# Recognition of the UPF0250 protein by a nanobody

The target was UPF0250 protein YPO2600/y1174/YP_1113.

Target sequence: MKTKLNELLEFPCSFTYKVMGIAEPQLVDQVVEVVQRHAPGEYTPQVKPSSKGNYHSVSITITATHIDQVETLYEELGNLELVKMVL

Starting nanobody, numbered sequentially along the chain: QVQLQESGGGLVQAGGSLRLSCAASERMTSNMAIGWYRQAPGKEREFVATIILLGLTRYADSVKGRFTISRDNAKNTVYLQMNSLKPEDTAVYYCAALIDRDDELYYYWGQGTQVTVSS

All structures and outcomes here were computed rather than measured, so every effect on binding is a prediction.

## CDR1, CDR3 and the target's methionines

When A33L/I52N/D100A was made, the binder was predicted to bind far better than the starting design. In CDR3, Asp100 had formed a salt bridge with target Lys18, whereas Ala100 lay against target Met20, Met85 and Leu87, a nonpolar patch that plausibly suited an uncharged residue. Leu33 in CDR1 kept the contact with target Met85, and Asn52 in CDR2 traded packing for a hydrogen bond to the target's Leu87 backbone. The whole pose shifted, so no single substitution could take the credit. This candidate became the parent.

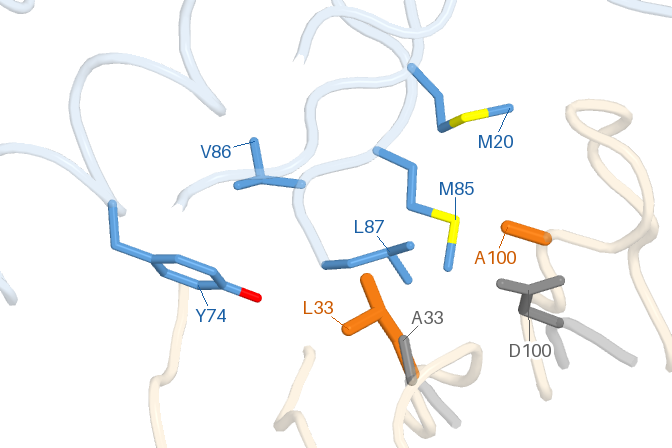
D100A and A33L near target Met20, Met85 and Leu87, with the old binder laid onto the new pose (old side chains gray, new ones orange, target residues blue). Throughout, dashed lines are the polar contacts of just the one model drawn; the text counts only contacts that most of the models share.

In silico, the affinity of S30Y/A100R/D102T fell far below the parent's, and the candidate was dropped. No reliable pose emerged. A long, charged arginine may have fitted poorly where binder Ala100 had met the target's methionines.

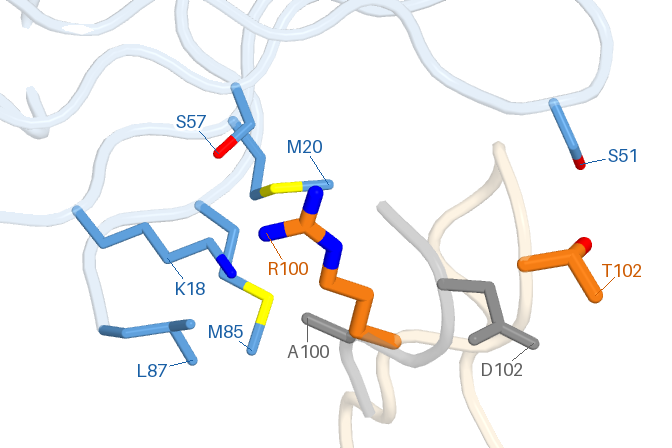
A100R and D102T laid onto the parent's pose, near target Met20, Ser51 and Met85.

On assessment, L33S/N52T/A100T/E104D outperformed the parent in predicted binding. Binder Ser33 still touched target Met85, and Thr100 kept both methionines while leaving Leu87. Thr52 exchanged the backbone hydrogen bond for packing against target Tyr74. The shorter Asp104 in CDR3 lost target Lys52 but retained hydrogen bonds to Ser50 and Ser51. Compact side chains may have suited these surfaces, though their effects were not separated. All four were carried forward in the new parent.

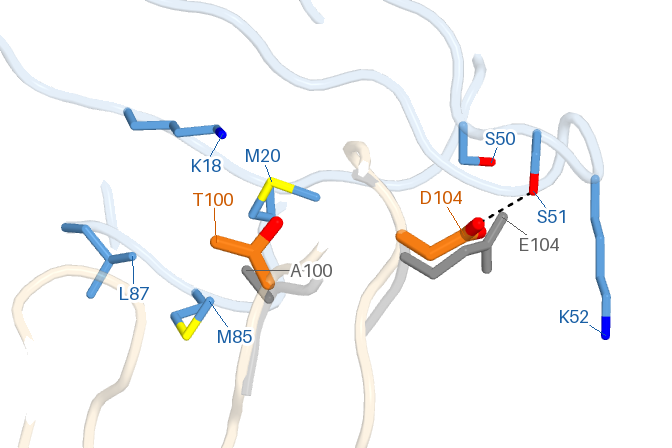
E104D and A100T beside target Ser50, Ser51, Met20 and Met85.

## The target's helix and neighbouring strands

For binding to the target, S33W/L56F/T57N was predicted to be very harmful, and the parent stayed. Leu56 in CDR2 had nestled among target Leu5, Val70, Glu71 and Tyr74. The candidate could not be placed with confidence, so crowding by the new aromatic rings, there or beside target Met85, was only a possibility.

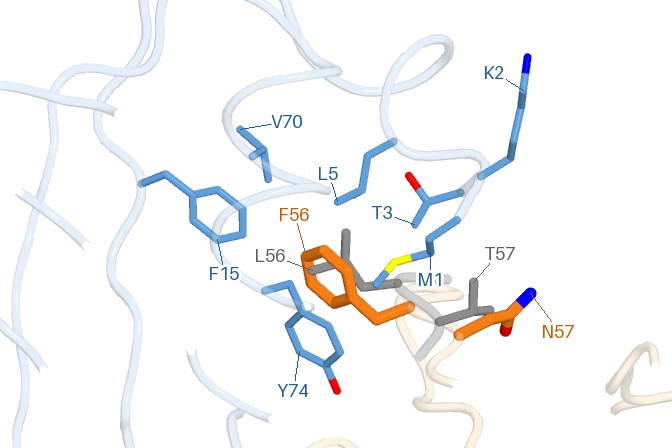
L56F and T57N near target Leu5, Phe15, Val70 and Tyr74.

In terms of modelled binding, M32V/L98F/Y107F was a long step backward and was not kept. Phe98 in CDR3 met target Met85 as leucine had, but binder Thr100 lost that methionine and Leu105 lost target Lys84. Val32 and Phe107 made little or no contact. The ring at 98 may have disturbed its loop, outweighing new contacts in CDR1 and CDR2.

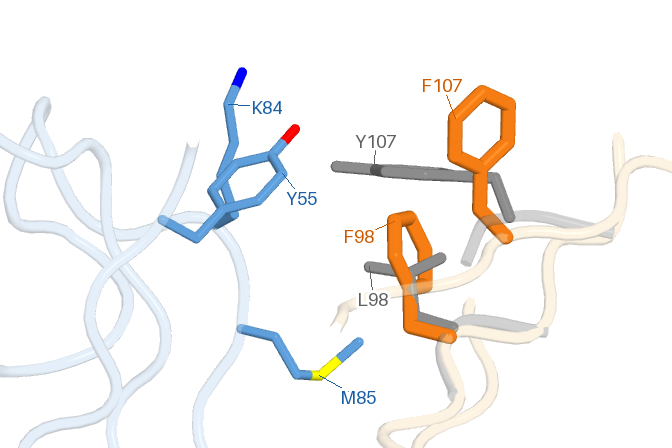
L98F and Y107F beside target Tyr55, Lys84 and Met85.

Under T50Q/L56M/T57I/D104L, the computed interaction was strongly disfavoured, leaving the parent in place. Binder Gln50 gained a hydrogen bond to target Tyr74, but Met56 lacked leucine's contact with target Leu5. Leu104, with no polar side-chain atoms, gave up the hydrogen bonds to target Ser50 and Ser51, a likely part of the cost.

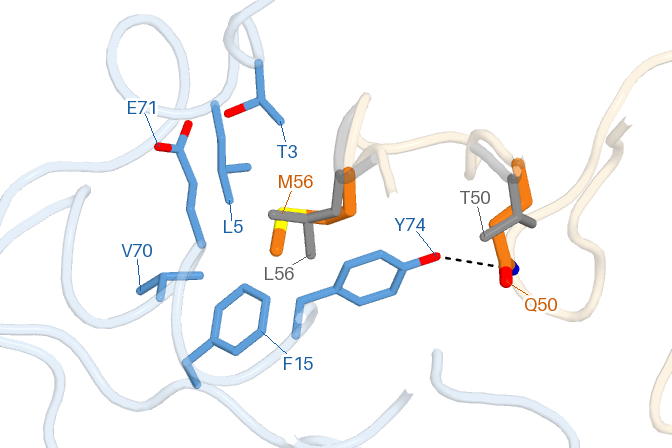
L56M and T50Q near target Leu5, Val70, Glu71 and Tyr74.

## Polar contacts and the target's serine loop

With S33A/R58N/D103N/D104E, the binder was expected to bind far worse, and the set was discarded. Arg58 in CDR2 had stretched along the target's helix, hydrogen bonding to Asn79 and the Gly78 backbone; the shorter Asn58 reached only Tyr74 and Glu75. In CDR3, Asn103 lost the salt bridge to target Lys18, and Glu104 bonded to the target's Lys52 backbone in place of Ser51.

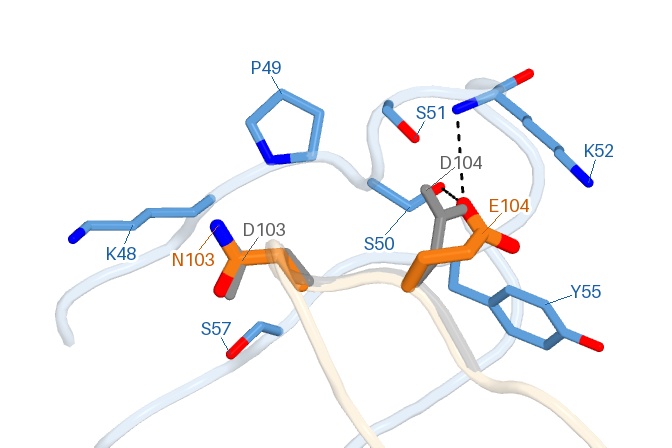
D103N and D104E beside target Lys48, Ser50, Lys52 and Ser57.

The computed affinity of T50K/L54F/D104Y/L105F declined steeply, so the parent remained. No trustworthy pose was available to explain it. In the parent, Leu54 had rested on target Leu5 and Phe15, Asp104 had bonded to the serine loop, and Leu105 had lain against target Tyr55, Lys84 and Met85. Rings at all three may have demanded too much room.

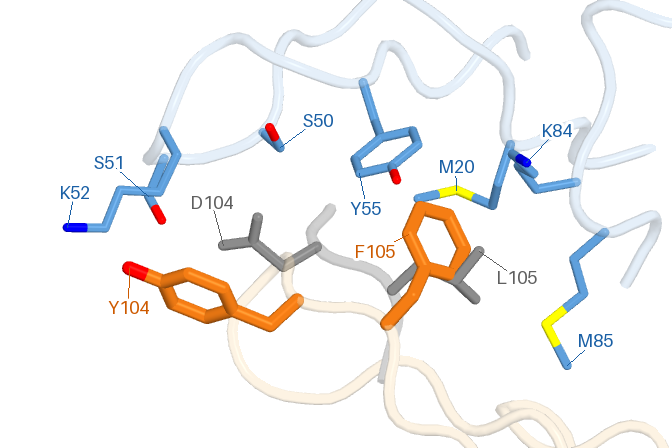
L105F and D104Y near target Ser50, Tyr55, Lys84 and Met85.

When modelled, L54F/T57E/D104Y/Y107F greatly underperformed the parent and was set aside. Binder Phe54 kept target Leu5 but lost Phe15, and Tyr104 leaned on target Ser51 without aspartate's hydrogen bonds. Next door, Asp103 switched its salt bridge from target Lys18 to Lys48 and Thr100 left target Met85, suggesting a wider disturbance of CDR3.

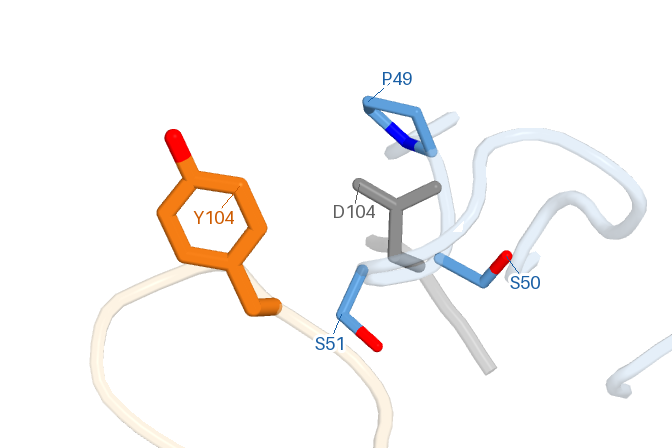
D104Y beside target Pro49, Ser50 and Ser51, with the old binder laid onto the new pose.

## CDR2 along the helix, CDR3 across the strands

For predicted binding, M32Y/L56W/D102Y was highly damaging, and the parent was retained. The candidate had no dependable bound structure. Binder Met32 and Asp102 had only grazed the target, which made bulky tryptophan in the well-packed Leu56 site a reasonable but unproven suspect.

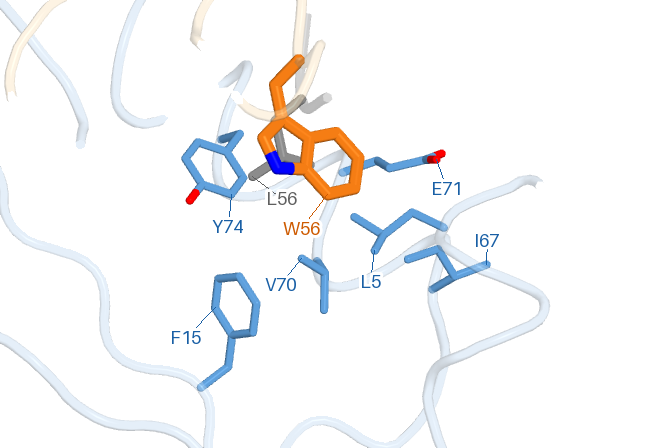
L56W among target Leu5, Phe15, Val70 and Tyr74.

In terms of computed affinity, M28L/R58K/T100A/D103G was a large setback and went no further. Binder Lys58 preserved the charge and the hydrogen bond to target Asn79, but lost Tyr74, Glu75 and the bond to the Gly78 backbone. Arginine's broad guanidinium group apparently offered more than charge. Ala100 slipped off the target's methionines, and neither Gly103 nor Leu28 held a lasting contact.

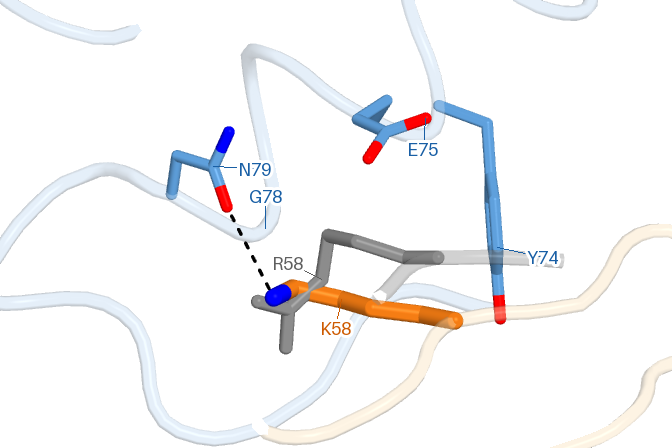
R58K beside target Tyr74, Glu75, Gly78 and Asn79.

Under L98V/D102E/D103S, the predicted interaction was essentially unaffected, and the parent was kept. Binder Val98 still met target Met85, and Glu102 stayed peripheral. Ser103 settled against target Ser50, giving up the salt bridge to Lys18 and the hydrogen bond to Ser57. The bridge thus seemed dispensable in this setting, perhaps offset by a new contact between binder Leu105 and target Met20.

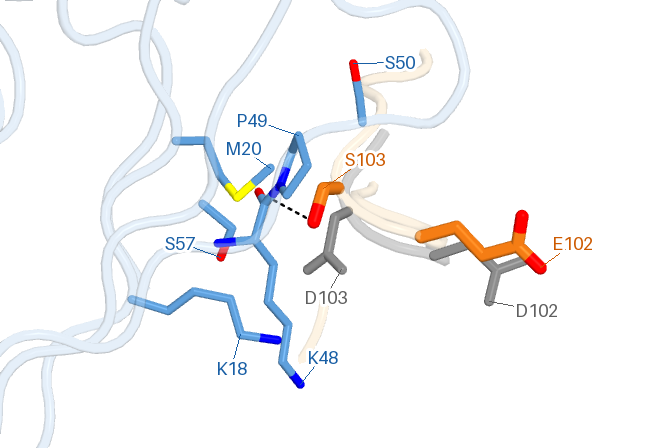
D103S and D102E near target Lys18, Lys48, Ser50 and Ser57.

Once L98I/T100A/D102E/D103G was made, the binder was predicted to bind worse, and the parent stood. Ile98 held target Met85, but Ala100 and Gly103 only brushed the surface. New hydrogen bonds from binder Glu102 and Asp104 to the backbone of target Ser51 and Lys52 apparently did not repay the lost contacts.

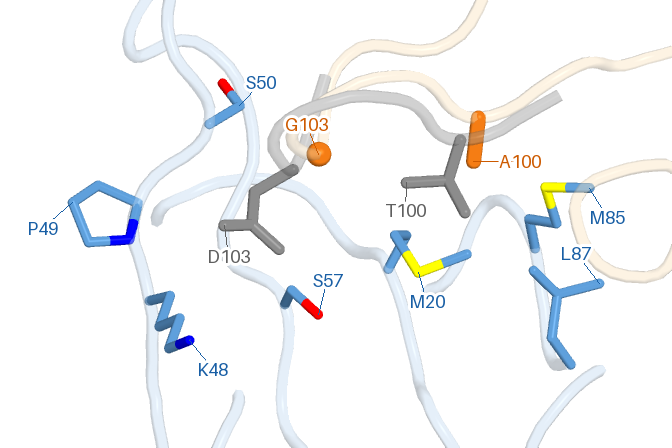
D103G and T100A near target Met20, Ser50, Ser57 and Met85.

For binding to the target, L56Y/T100M/D104Y was computed to be very detrimental and was not adopted. Binder Tyr56 exchanged target Leu5 and Glu71 for Asn6 and Phe15, while nearby Arg58 lost target Tyr74 and Asn79. Tyr104 replaced the hydrogen bonds to the serines with packing against target Lys52 and Tyr55. Met100 added target Leu87, but this did not rescue the combination.

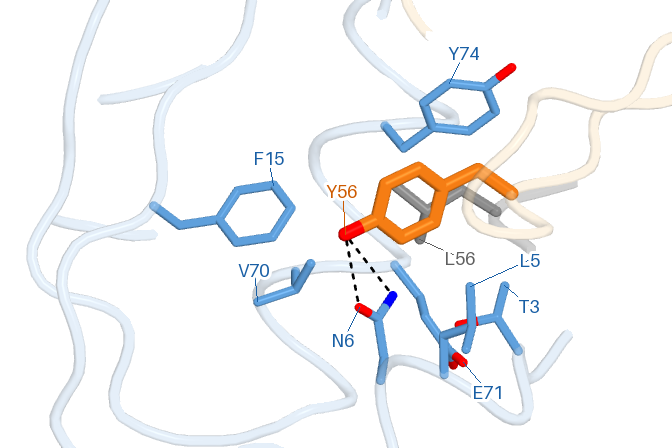
L56Y among target Leu5, Asn6, Phe15 and Tyr74.

In silico, the affinity of T57I/R58N/D104S declined relative to the parent, which was retained. Binder Asn58 lost target Gly78 but hydrogen bonded to Asn79 and the Glu75 backbone, and Ser104 held target Ser51 without Ser50. Ile57 remained marginal. These partial replacements may have limited the damage, although binder Ser33 and Thr100 both came away from target Met85.

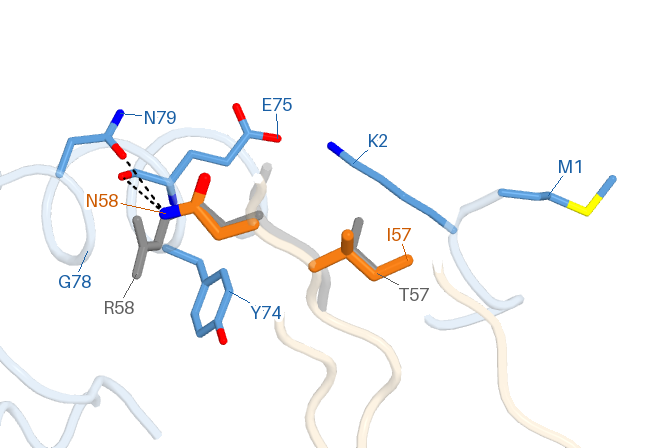
R58N and T57I beside target Tyr74, Glu75, Gly78 and Asn79.

## The rim and the nonpolar patches

On assessment, N31L/T50I/D104S/Y107V fell far short of the parent in predicted binding and was dropped. Its placement on the target was uncertain, so contacts could not explain the result. Binder Asn31, Thr50 and Tyr107 had touched the target only lightly, whereas Asp104 had hydrogen bonded to its serine loop.

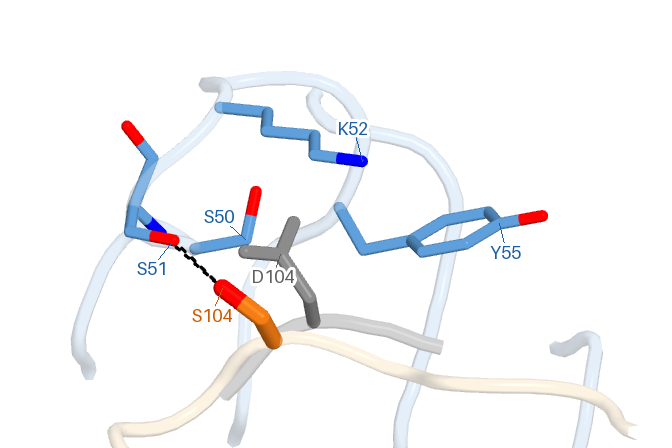
D104S near target Ser50, Ser51, Lys52 and Tyr55.

In terms of expected binding, S33A/L98I/T100A/D103N was a major step backward, and the parent was unchanged. Binder Ala33 and Ala100 no longer packed against target Met85, although Ile98 did. Asn103 lost the polar bonds to target Lys18 and Ser57. Several modest substitutions together may have loosened the fit across the target's strands.

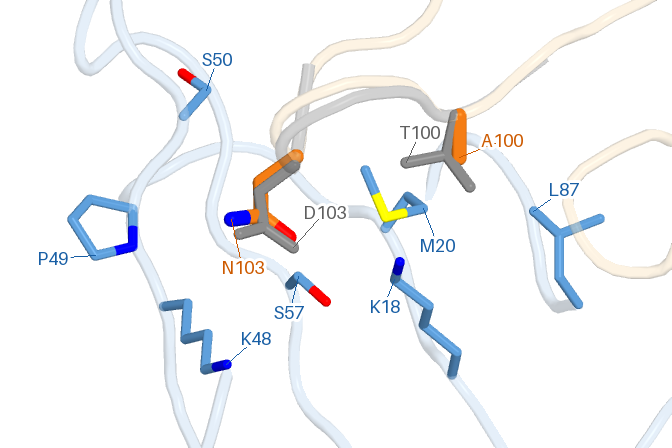
D103N and T100A near target Lys18, Met20, Ser57 and Leu87.

Under R58K/D102R/D103N, the modelled interaction was heavily disfavoured, and none of the substitutions was kept. Binder Lys58 again lost target Tyr74 and Glu75. Asn103 made a neutral hydrogen bond to target Lys18 in place of the salt bridge, and Arg102 stayed at the rim. A more positive CDR3 may also have been unwelcome near target Lys18, Lys48 and Lys52.

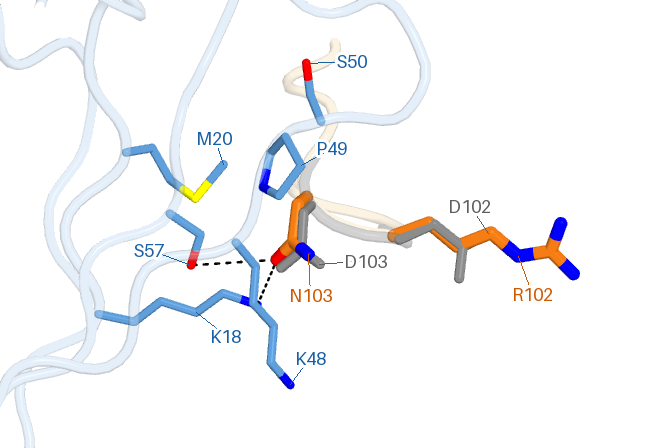
D103N and D102R beside target Lys18, Lys48, Ser50 and Ser57.

With L54V/L56K/T100M, the binder was predicted to bind far worse, and the parent remained. No convincing pose was found. Shortening binder Leu54 and putting a charge at 56 could have spoiled the nonpolar packing around target Leu5, though Met100 may have contributed too.

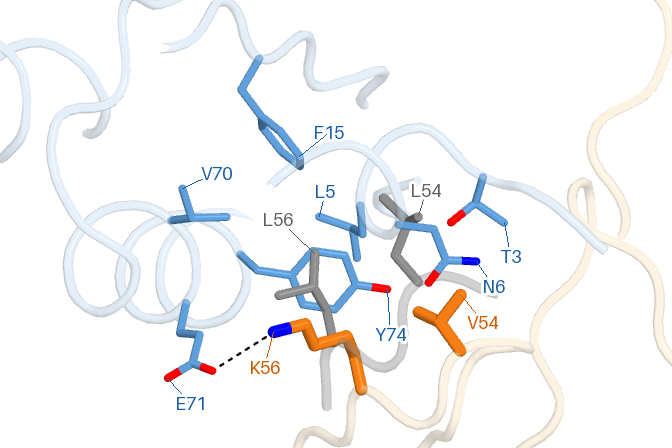
L56K and L54V near target Leu5, Phe15, Val70 and Tyr74.

## The interface as a whole

The best design came from the third candidate. It differed from the start by A33S/I52T/D100T/E104D and was predicted to bind far better, with a confidently modelled interface.

Final sequence: QVQLQESGGGLVQAGGSLRLSCAASERMTSNMSIGWYRQAPGKEREFVATITLLGLTRYADSVKGRFTISRDNAKNTVYLQMNSLKPEDTAVYYCAALITRDDDLYYYWGQGTQVTVSS

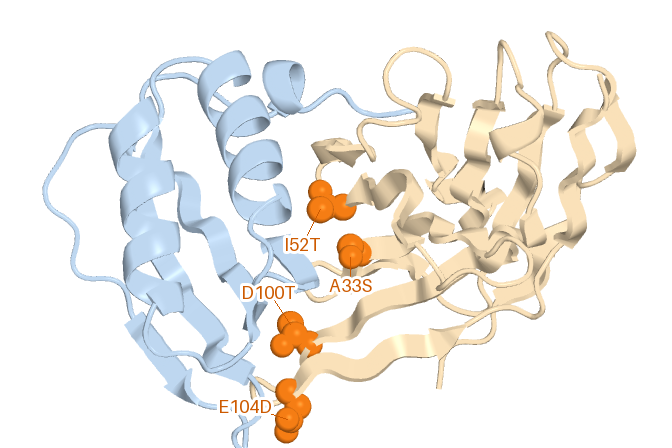
The final complex, with the target pale blue, the binder pale orange and side chains that differ from the start as orange spheres.

In CDR2, the predictions favoured leucines at 54 and 56 against the nonpolar surface around target Leu5, threonine at 52 beside target Tyr74, and arginine at 58 spanning the target's helix from Tyr74 to Asn79. Around target Met85, they favoured compact, uncharged Ser33 and Thr100 together with aliphatic Leu98 and Leu105. At the target's Ser50 and Ser51, they favoured a short hydrogen-bond acceptor, Asp104. Binder Asp103 paired with target Lys18, although serine was tolerated there alongside Val98 and Glu102.

The predictions weighed against aromatic residues, methionine or lysine at binder position 56, lysine or asparagine at 58, long side chains at 100, and leucine or tyrosine at 104. Because every candidate combined substitutions, these preferences were inferred from recurring patterns. Overall, the predictions favoured closely fitting side chains that preserved the hydrogen bonds to the target's helix and serine loop over added bulk.